The target is a cytochrome c from Campylobacterota, and the sequence used here may be just one domain of the protein. The binding site is a mostly helical surface with an adjoining loop, rich in acidic side chains. The binder is a 124-residue nanobody, numbered sequentially along its chain rather than by an antibody scheme.

Target sequence: MIKSLGIIIAATAILSANENPKGVEGLSKETRALLADEMKHIEKGMHHIFSSIVKGEYEEISKTATDIHNSFIFAQSLTETQRAELKANLPQGFIDLDRSFHAAAAKLSEAAEFEDKAAVEENFSTMTGLCVQCHSTYAAQRFHAFSEQ

Starting nanobody: QVQLVESGGGLVQPGGSLRLSCAASGFTLSDYHMGWFRQDPGKEREFVAALSASGGYTAYADSVKGRFTISRDNAKNTLYLQMNNPKPEDTAVYYCARNRGGRSVDRVSAYIYWGQGTQVTVSS

In silico complex, binder last:
Amino acid sequence: MIKSLGIIIAATAILSANENPKGVEGLSKETRALLADEMKHIEKGMHHIFSSIVKGEYEEISKTATDIHNSFIFAQSLTETQRAELKANLPQGFIDLDRSFHAAAAKLSEAAEFEDKAAVEENFSTMTGLCVQCHSTYAAQRFHAFSEQ
Amino acid sequence: QVQLVESGGGLVQPGGSLRLSCAASGFTLSDYHMGWFRQDPGKEREFVAALSASGGYTAYADSVKGRFTISRDNAKNTLYLQMNNPKPEDTAVYYCARNRGGRSVDRVSAYIYWGQGTQVTVSS
Repeated sequence: MIKSLGIIIAATAILSANENPKGVEGLSKETRALLADEMKHIEKGMHHIFSSIVKGEYEEISKTATDIHNSFIFAQSLTETQRAELKANLPQGFIDLDRSFHAAAAKLSEAAEFEDKAAVEENFSTMTGLCVQCHSTYAAQRFHAFSEQ
Repeated sequence: QVQLVESGGGLVQPGGSLRLSCAASGFTLSDYHMGWFRQDPGKEREFVAALSASGGYTAYADSVKGRFTISRDNAKNTLYLQMNNPKPEDTAVYYCARNRGGRSVDRVSAYIYWGQGTQVTVSS
């Protein structure tokens, strides 16, 4: 029975005790704060974009999507230590999802500037799915609903 | 130094055709949304056409749809406006402009750098 294989998942928690933490939990306090600030900015922006879409406010969609695109943590001025820490602790899959998310934000901004309703909705849906994929893959300990699956 | 230089204007007969060029220097043209605007003396600039940085979107003023085509040649860093079947009301100074982003592409306020313009006169 597939559900009983959850015991095997519990065994991986024991293996975690034998290795340095990886993912967000392995970052220094300072670097985690930078990531947390980006996540807060993204959440506020996604709420605003949703509201703007349902009101047909294309300039607000474009402005907010551009702000999200520009919040890309790997595009910010990081110290060499912070950059090395992110590369050492964040799996490549996490980095790829983050890049895809910010690329989708740029596409959303362009679609909104040209008032392409269908592409606005499509790119917003893509951004939402990337949030879920990243959180369920790399942050299930923080977002407990995903760890029960 | 961002520069935009329009050329190709002149006198054209109704039903003819004319191609305007906008040579860009100081930046890569495909990194920015670009637009064409036109202006009669004493009036505000009027949107004509826009091309997205990606090349995936175009927009046209209703008055020129089906007659005008915006395009670019990235190797020449040049933007074009193909004007087919021009009408006397298309007579104006035509400007190309570089978009600043974050606003609808048909707004004059969405553009920060402008060329000097090229006169198009459609005989009546």

Every structure and outcome here is computed, and none is measured. Each step mutates the best design so far, which we call the parent.

In the starting model, the nanobody's His33 (CDR1), Ala50, Ser52, Tyr57 and Ala59 (CDR2) and Val105 (CDR3) gather around the target's Phe114. CDR2 hydrogen-bonds to the target's Glu110 and Asp116, while His33 and the CDR3 backbone do the same with the target's Glu113. The nanobody's Arg107 forms a salt bridge with the target's Glu59.

## Step 1: G102Y

Against the target, the G102Y variant is predicted to perform worse than the parent. In CDR3, the backbone of Gly102 hydrogen-bonds to the target's Glu113, but with tyrosine there, no reliable binding pose emerges. The loop may need glycine's flexibility, or may simply lack room for a ring. The starting design remains the parent.

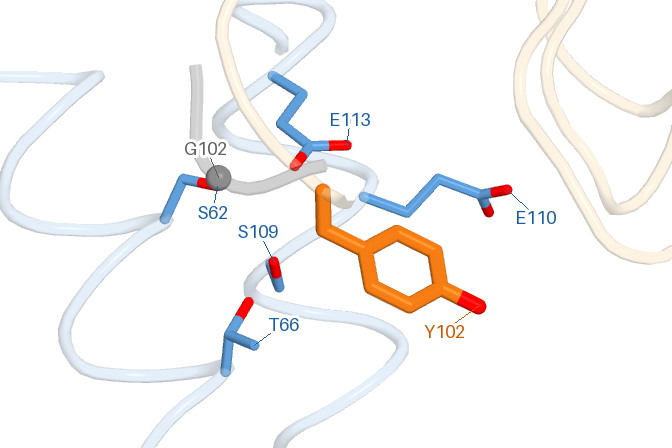
G102Y laid onto the parent's pose near the target's Ser109, Glu110 and Glu113, with the old side chain in gray, the new one in orange and target residues in blue. These views use one predicted model apiece and draw its polar contacts as dashes; the text follows the consensus of the predictions, so the two can differ.

## Step 2: Y57F

The predicted effect of Y57F is better target engagement. Tyr57 in CDR2 rests against the target's Glu110, Ala111, Phe114 and Asp116, and hydrogen-bonds to the last of these. Phenylalanine gives up that bond but keeps the packing and extends it to the target's Lys107 and Ala119. Without the hydroxyl, the ring probably settles more fully onto this patch.

Elsewhere, the nanobody's Ser104 gains a hydrogen bond to the target's Glu115, while its Ser52 loses one to the target's Glu110. Y57F is carried forward.

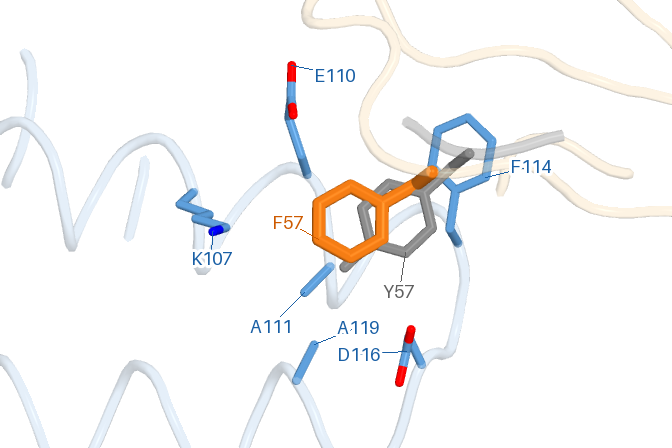
Y57F with the target's Lys107, Glu110, Ala111, Phe114, Asp116 and Ala119.

## Step 3: G101N

Once G101N is introduced, the modelled interaction weakens. Gly101 in CDR3 only grazes the target's Glu113, and asparagine does no more. Meanwhile, the nanobody's Ser104 loses its hydrogen bond to the target's Glu115, so the new side chain may disturb the loop while offering nothing in return. Gly101 stays.

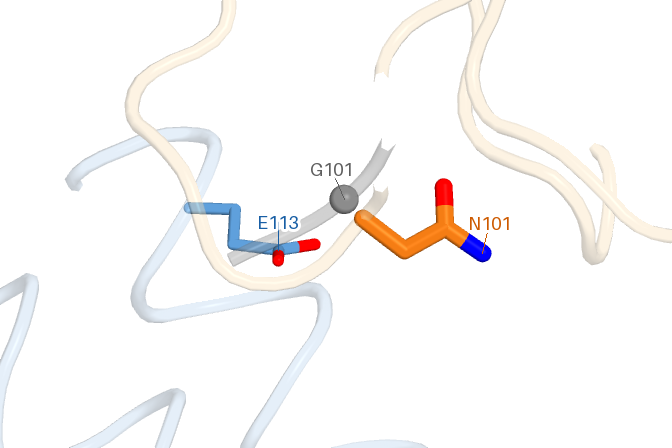
G101N beside the target's Glu113.

## Step 4: N99H/R103K

The N99H/R103K variant is predicted to outperform the parent. Both positions are in CDR3. Asn99 has no consistent contact with the target, whereas histidine just reaches the target's Glu113. Arg103 brushes the target's Glu59 and Glu113, whereas lysine lies against Glu59, keeping a positive charge by an acidic residue.

These are modest shifts, and since they arrive together, neither mutation can take the credit alone. Both join the parent.

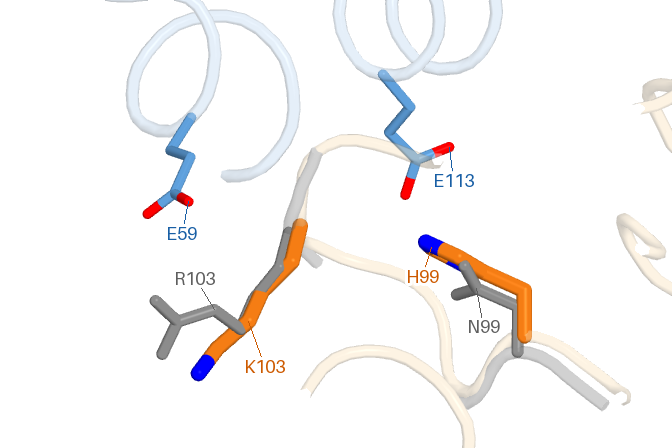
N99H/R103K with the target's Glu59 and Glu113.

## Step 5: H33S

With H33S, predicted engagement is comparable to the parent's. His33 in CDR1 packs against the target's Glu110 and Phe114 and hydrogen-bonds to its Glu113. The smaller serine makes only glancing contact with Glu113 and Phe114. However, the nanobody's His99 now leans on the target's Glu113, which may make up for the loss. The parent keeps His33.

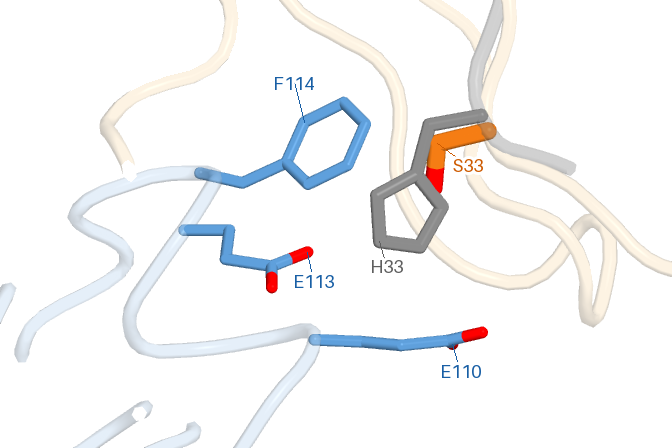
H33S with the target's Glu110, Glu113 and Phe114.

## Step 6: T58L

After T58L, the computed interaction is essentially unchanged. Threonine and leucine at this CDR2 position both just skim the target's Phe114, so the extra hydrophobic bulk seems to find nothing to cover. The mutation is not kept.

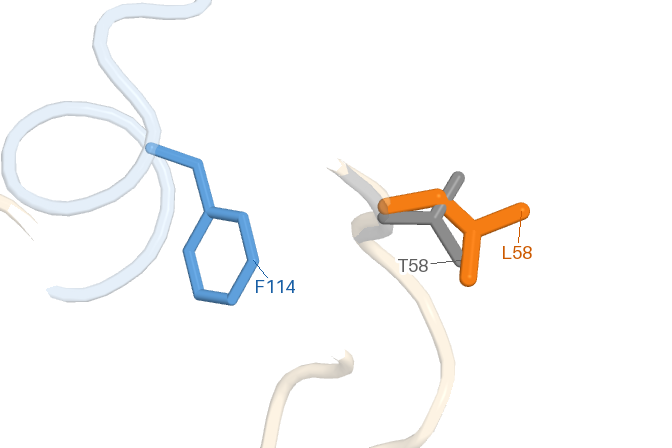
T58L near the target's Phe114.

## Step 7: S104N

The S104N variant is expected to perform on par with the parent. Ser104 in CDR3 hydrogen-bonds to the target's Glu115, while asparagine finds no lasting partner. The nanobody's Gly102 and Val105 also lose their backbone hydrogen bonds to the target's Glu113, and Val105 stops packing against it.

The nanobody's Ser52 does regain its bond to the target's Glu110, but the contacts don't fully explain why so many losses cost so little. Ser104 stays.

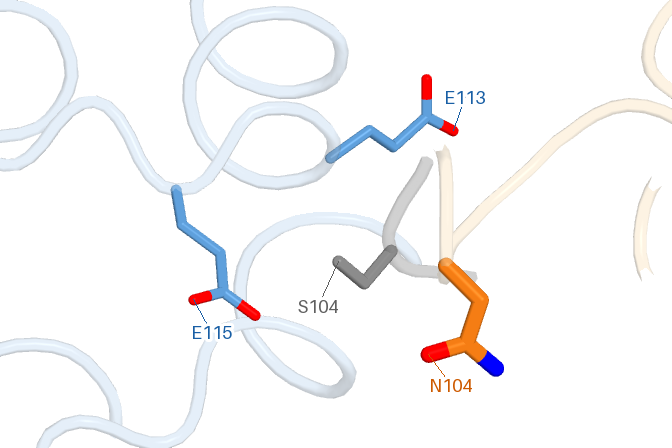
S104N with the target's Glu113 and Glu115.

## Step 8: A59I/S104H

Together, A59I/S104H reduce predicted engagement. In CDR2, isoleucine sits against the target's Phe114 just as Ala59 does. In CDR3, histidine drops Ser104's hydrogen bond to the target's Glu115, and Val105 loses its backbone bond to the target's Glu113.

On the other side of the ledger, the nanobody's Ser52 bonds to the target's Glu110 again, and its Asp106 no longer sits close to the like-charged Glu115 of the target. Step 7 tolerates similar losses, so the cause could be isoleucine's bulk, histidine's bulk or both. Neither mutation is kept.

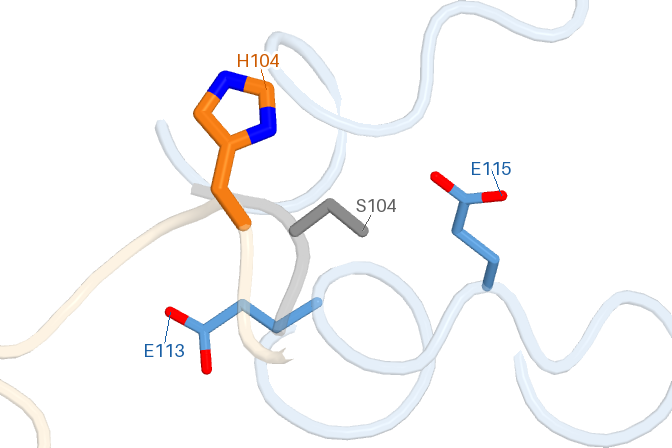
S104H, one of the two mutations, with the target's Glu113 and Glu115.

## Step 9: H33Y

Once H33Y is introduced, the modelled interaction weakens sharply. His33 fits against the target's Glu110, Glu113 and Phe114, but the tyrosine variant cannot be placed on the target with confidence. Since serine is tolerated here, the likelier problem is that the larger ring doesn't fit. The parent is unchanged.

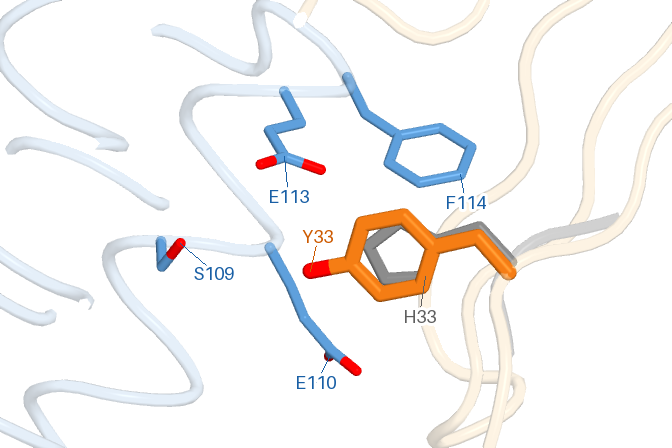
H33Y with the target's Ser109, Glu110, Glu113 and Phe114.

## Step 10: K103V

Against the target, K103V is predicted to do about as well as the parent. Valine rests on the target's Glu59 just as lysine does, which suggests that a positive charge isn't essential at this CDR3 position. Lys103 stays.

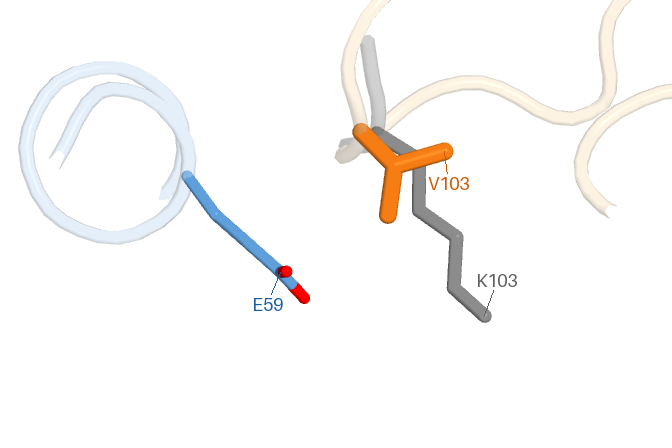
K103V beside the target's Glu59.

## Step 11: F57V

The predicted effect of F57V is a large drop in engagement. Valine still touches the target's Glu110 and Phe114, but it loses the ring's contacts with Lys107, Ala111, Asp116 and Ala119. The nanobody's Ser54 also loses its backbone hydrogen bond to the target's Glu110. A short, branched side chain appears unable to span this patch, and Phe57 is retained.

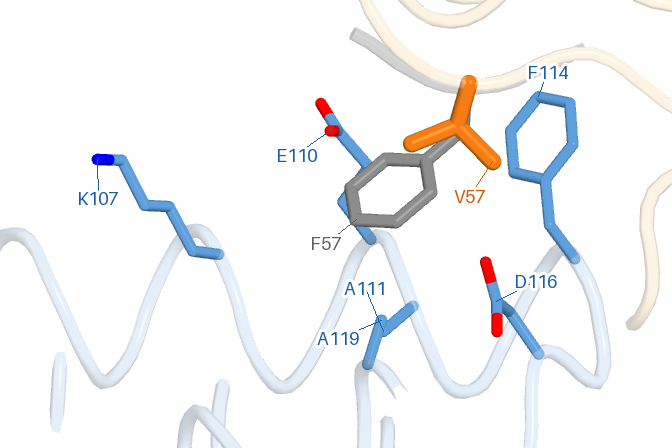
F57V with the target's Lys107, Glu110, Ala111, Phe114, Asp116 and Ala119.

## Step 12: H33Y/A53E

With H33Y/A53E in place, the computed interaction is far weaker, and no dependable pose is found. Ala53 in CDR2 lightly touches the target's Glu110, so a glutamate there could bring two negative charges together. But H33Y alone already has this outcome, so all we learn about A53E is that it doesn't rescue the tyrosine. Both are dropped.

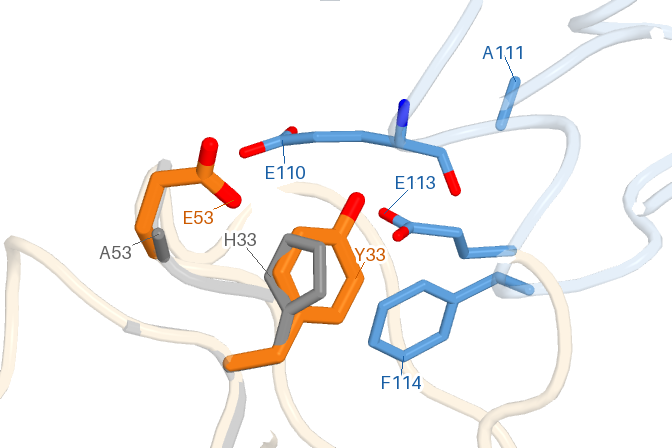
H33Y/A53E laid onto the parent's pose, with the target's Glu110, Ala111, Glu113 and Phe114.

## Step 13: F57L

The F57L variant is predicted to match the parent. Leucine covers the target's Glu110, Ala111 and Phe114, though it misses Lys107, Asp116 and Ala119. Set beside valine, this suggests that reaching across the middle of the patch, including Ala111, matters more than being aromatic. With no gain, Phe57 stays.

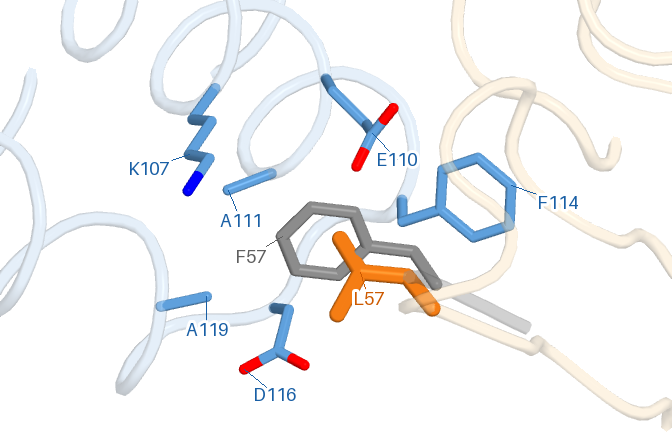
F57L with the target's Lys107, Glu110, Ala111, Phe114, Asp116 and Ala119.

## Step 14: G101R

G101R improves predicted engagement relative to the parent. Where glycine hardly meets the target's Glu113, arginine lies along it, forms a salt bridge with it and hydrogen-bonds to the target's Ser109. The nanobody's His33 now packs against Glu113 too, and its Ser52 recovers the bond to the target's Glu110.

Asparagine at this position is unfavorable in step 3, so the benefit probably comes from arginine's length and positive charge. G101R is carried forward.

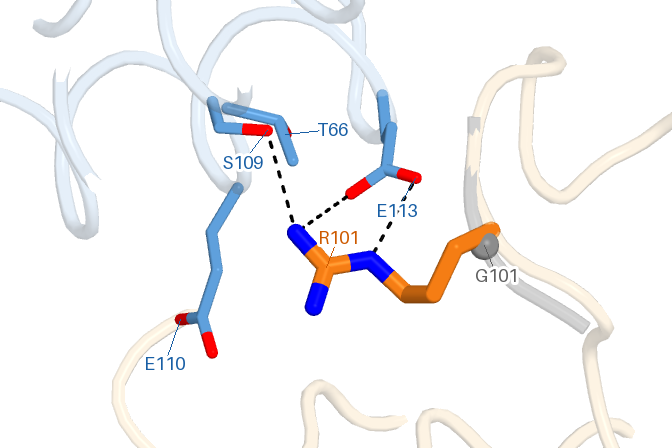
G101R with the target's Thr66, Ser109, Glu110 and Glu113.

## Step 15: H33L/F57W

Once H33L/F57W is introduced, the modelled interaction becomes much weaker. Leucine keeps His33's packing against the target's Glu113 and Phe114, but loses the contact with Glu110 and cannot hydrogen-bond to Glu113. Tryptophan bonds to the target's Asp116 and misses Lys107 and Ala119, much as the original tyrosine does.

Elsewhere in the nanobody, Ser52 loses its bond to the target's Glu110, and Arg101 stops packing against the target's Glu113. His99 now packs on Glu113 and Arg107 gains a salt bridge to the target's Glu59, but these evidently don't compensate. Neither mutation is tested alone, so either or both may be responsible. The parent stands.

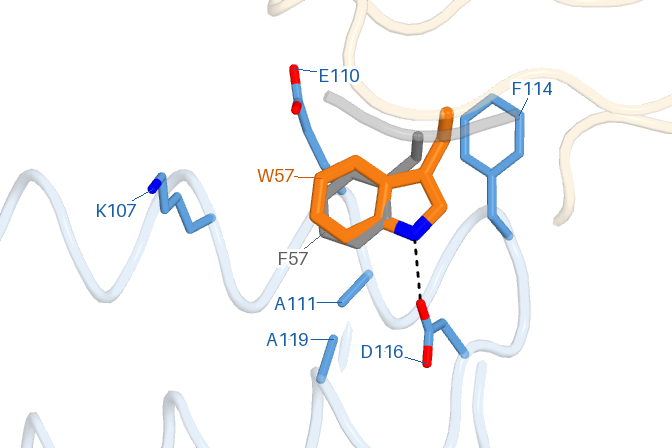
F57W, one of the two mutations, with the target's Lys107, Glu110, Ala111, Phe114, Asp116 and Ala119.

## What this target wants

The best design is the one from step 14, carrying Y57F/N99H/G101R/R103K. It is predicted to bind far better than the starting nanobody, with moderate confidence in the modelled interface.

Final nanobody: QVQLVESGGGLVQPGGSLRLSCAASGFTLSDYHMGWFRQDPGKEREFVAALSASGGFTAYADSVKGRFTISRDNAKNTLYLQMNNPKPEDTAVYYCARHRRGKSVDRVSAYIYWGQGTQVTVSS

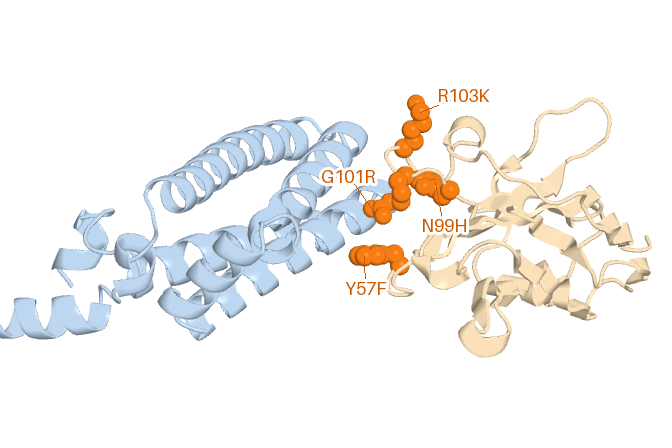
The whole final complex, with the target in pale blue, the nanobody in pale orange and the side chains that differ from the start as orange spheres.

The predictions favor a binder that surrounds the target's Phe114 and offers polar partners to its Glu110 and Glu113. Nanobody position 57 needs a hydrophobic side chain with enough reach: phenylalanine improves on tyrosine, leucine does about as well as phenylalanine, and valine falls far short. Position 101 favors arginine, long and positive enough to pair with the target's Glu113, whereas asparagine does worse than glycine.

Around these, the nanobody's Ala50, Ala59 and Val105 pack against the target's Phe114, its Ser52 and Ser54 hydrogen-bond to the target's Glu110, and the backbone of Gly102 and Val105 holds the target's Glu113. Position 33 suits histidine and, at least before Arg101 arrives, tolerates serine. His99 and Lys103 are favored as a pair, though valine can replace the lysine, and the single changes tried at 58 and 104 make little difference.

The predictions argue against tyrosine at nanobody positions 33 and 102, where it leaves no convincing pose, and against the combinations A59I/S104H and H33L/F57W.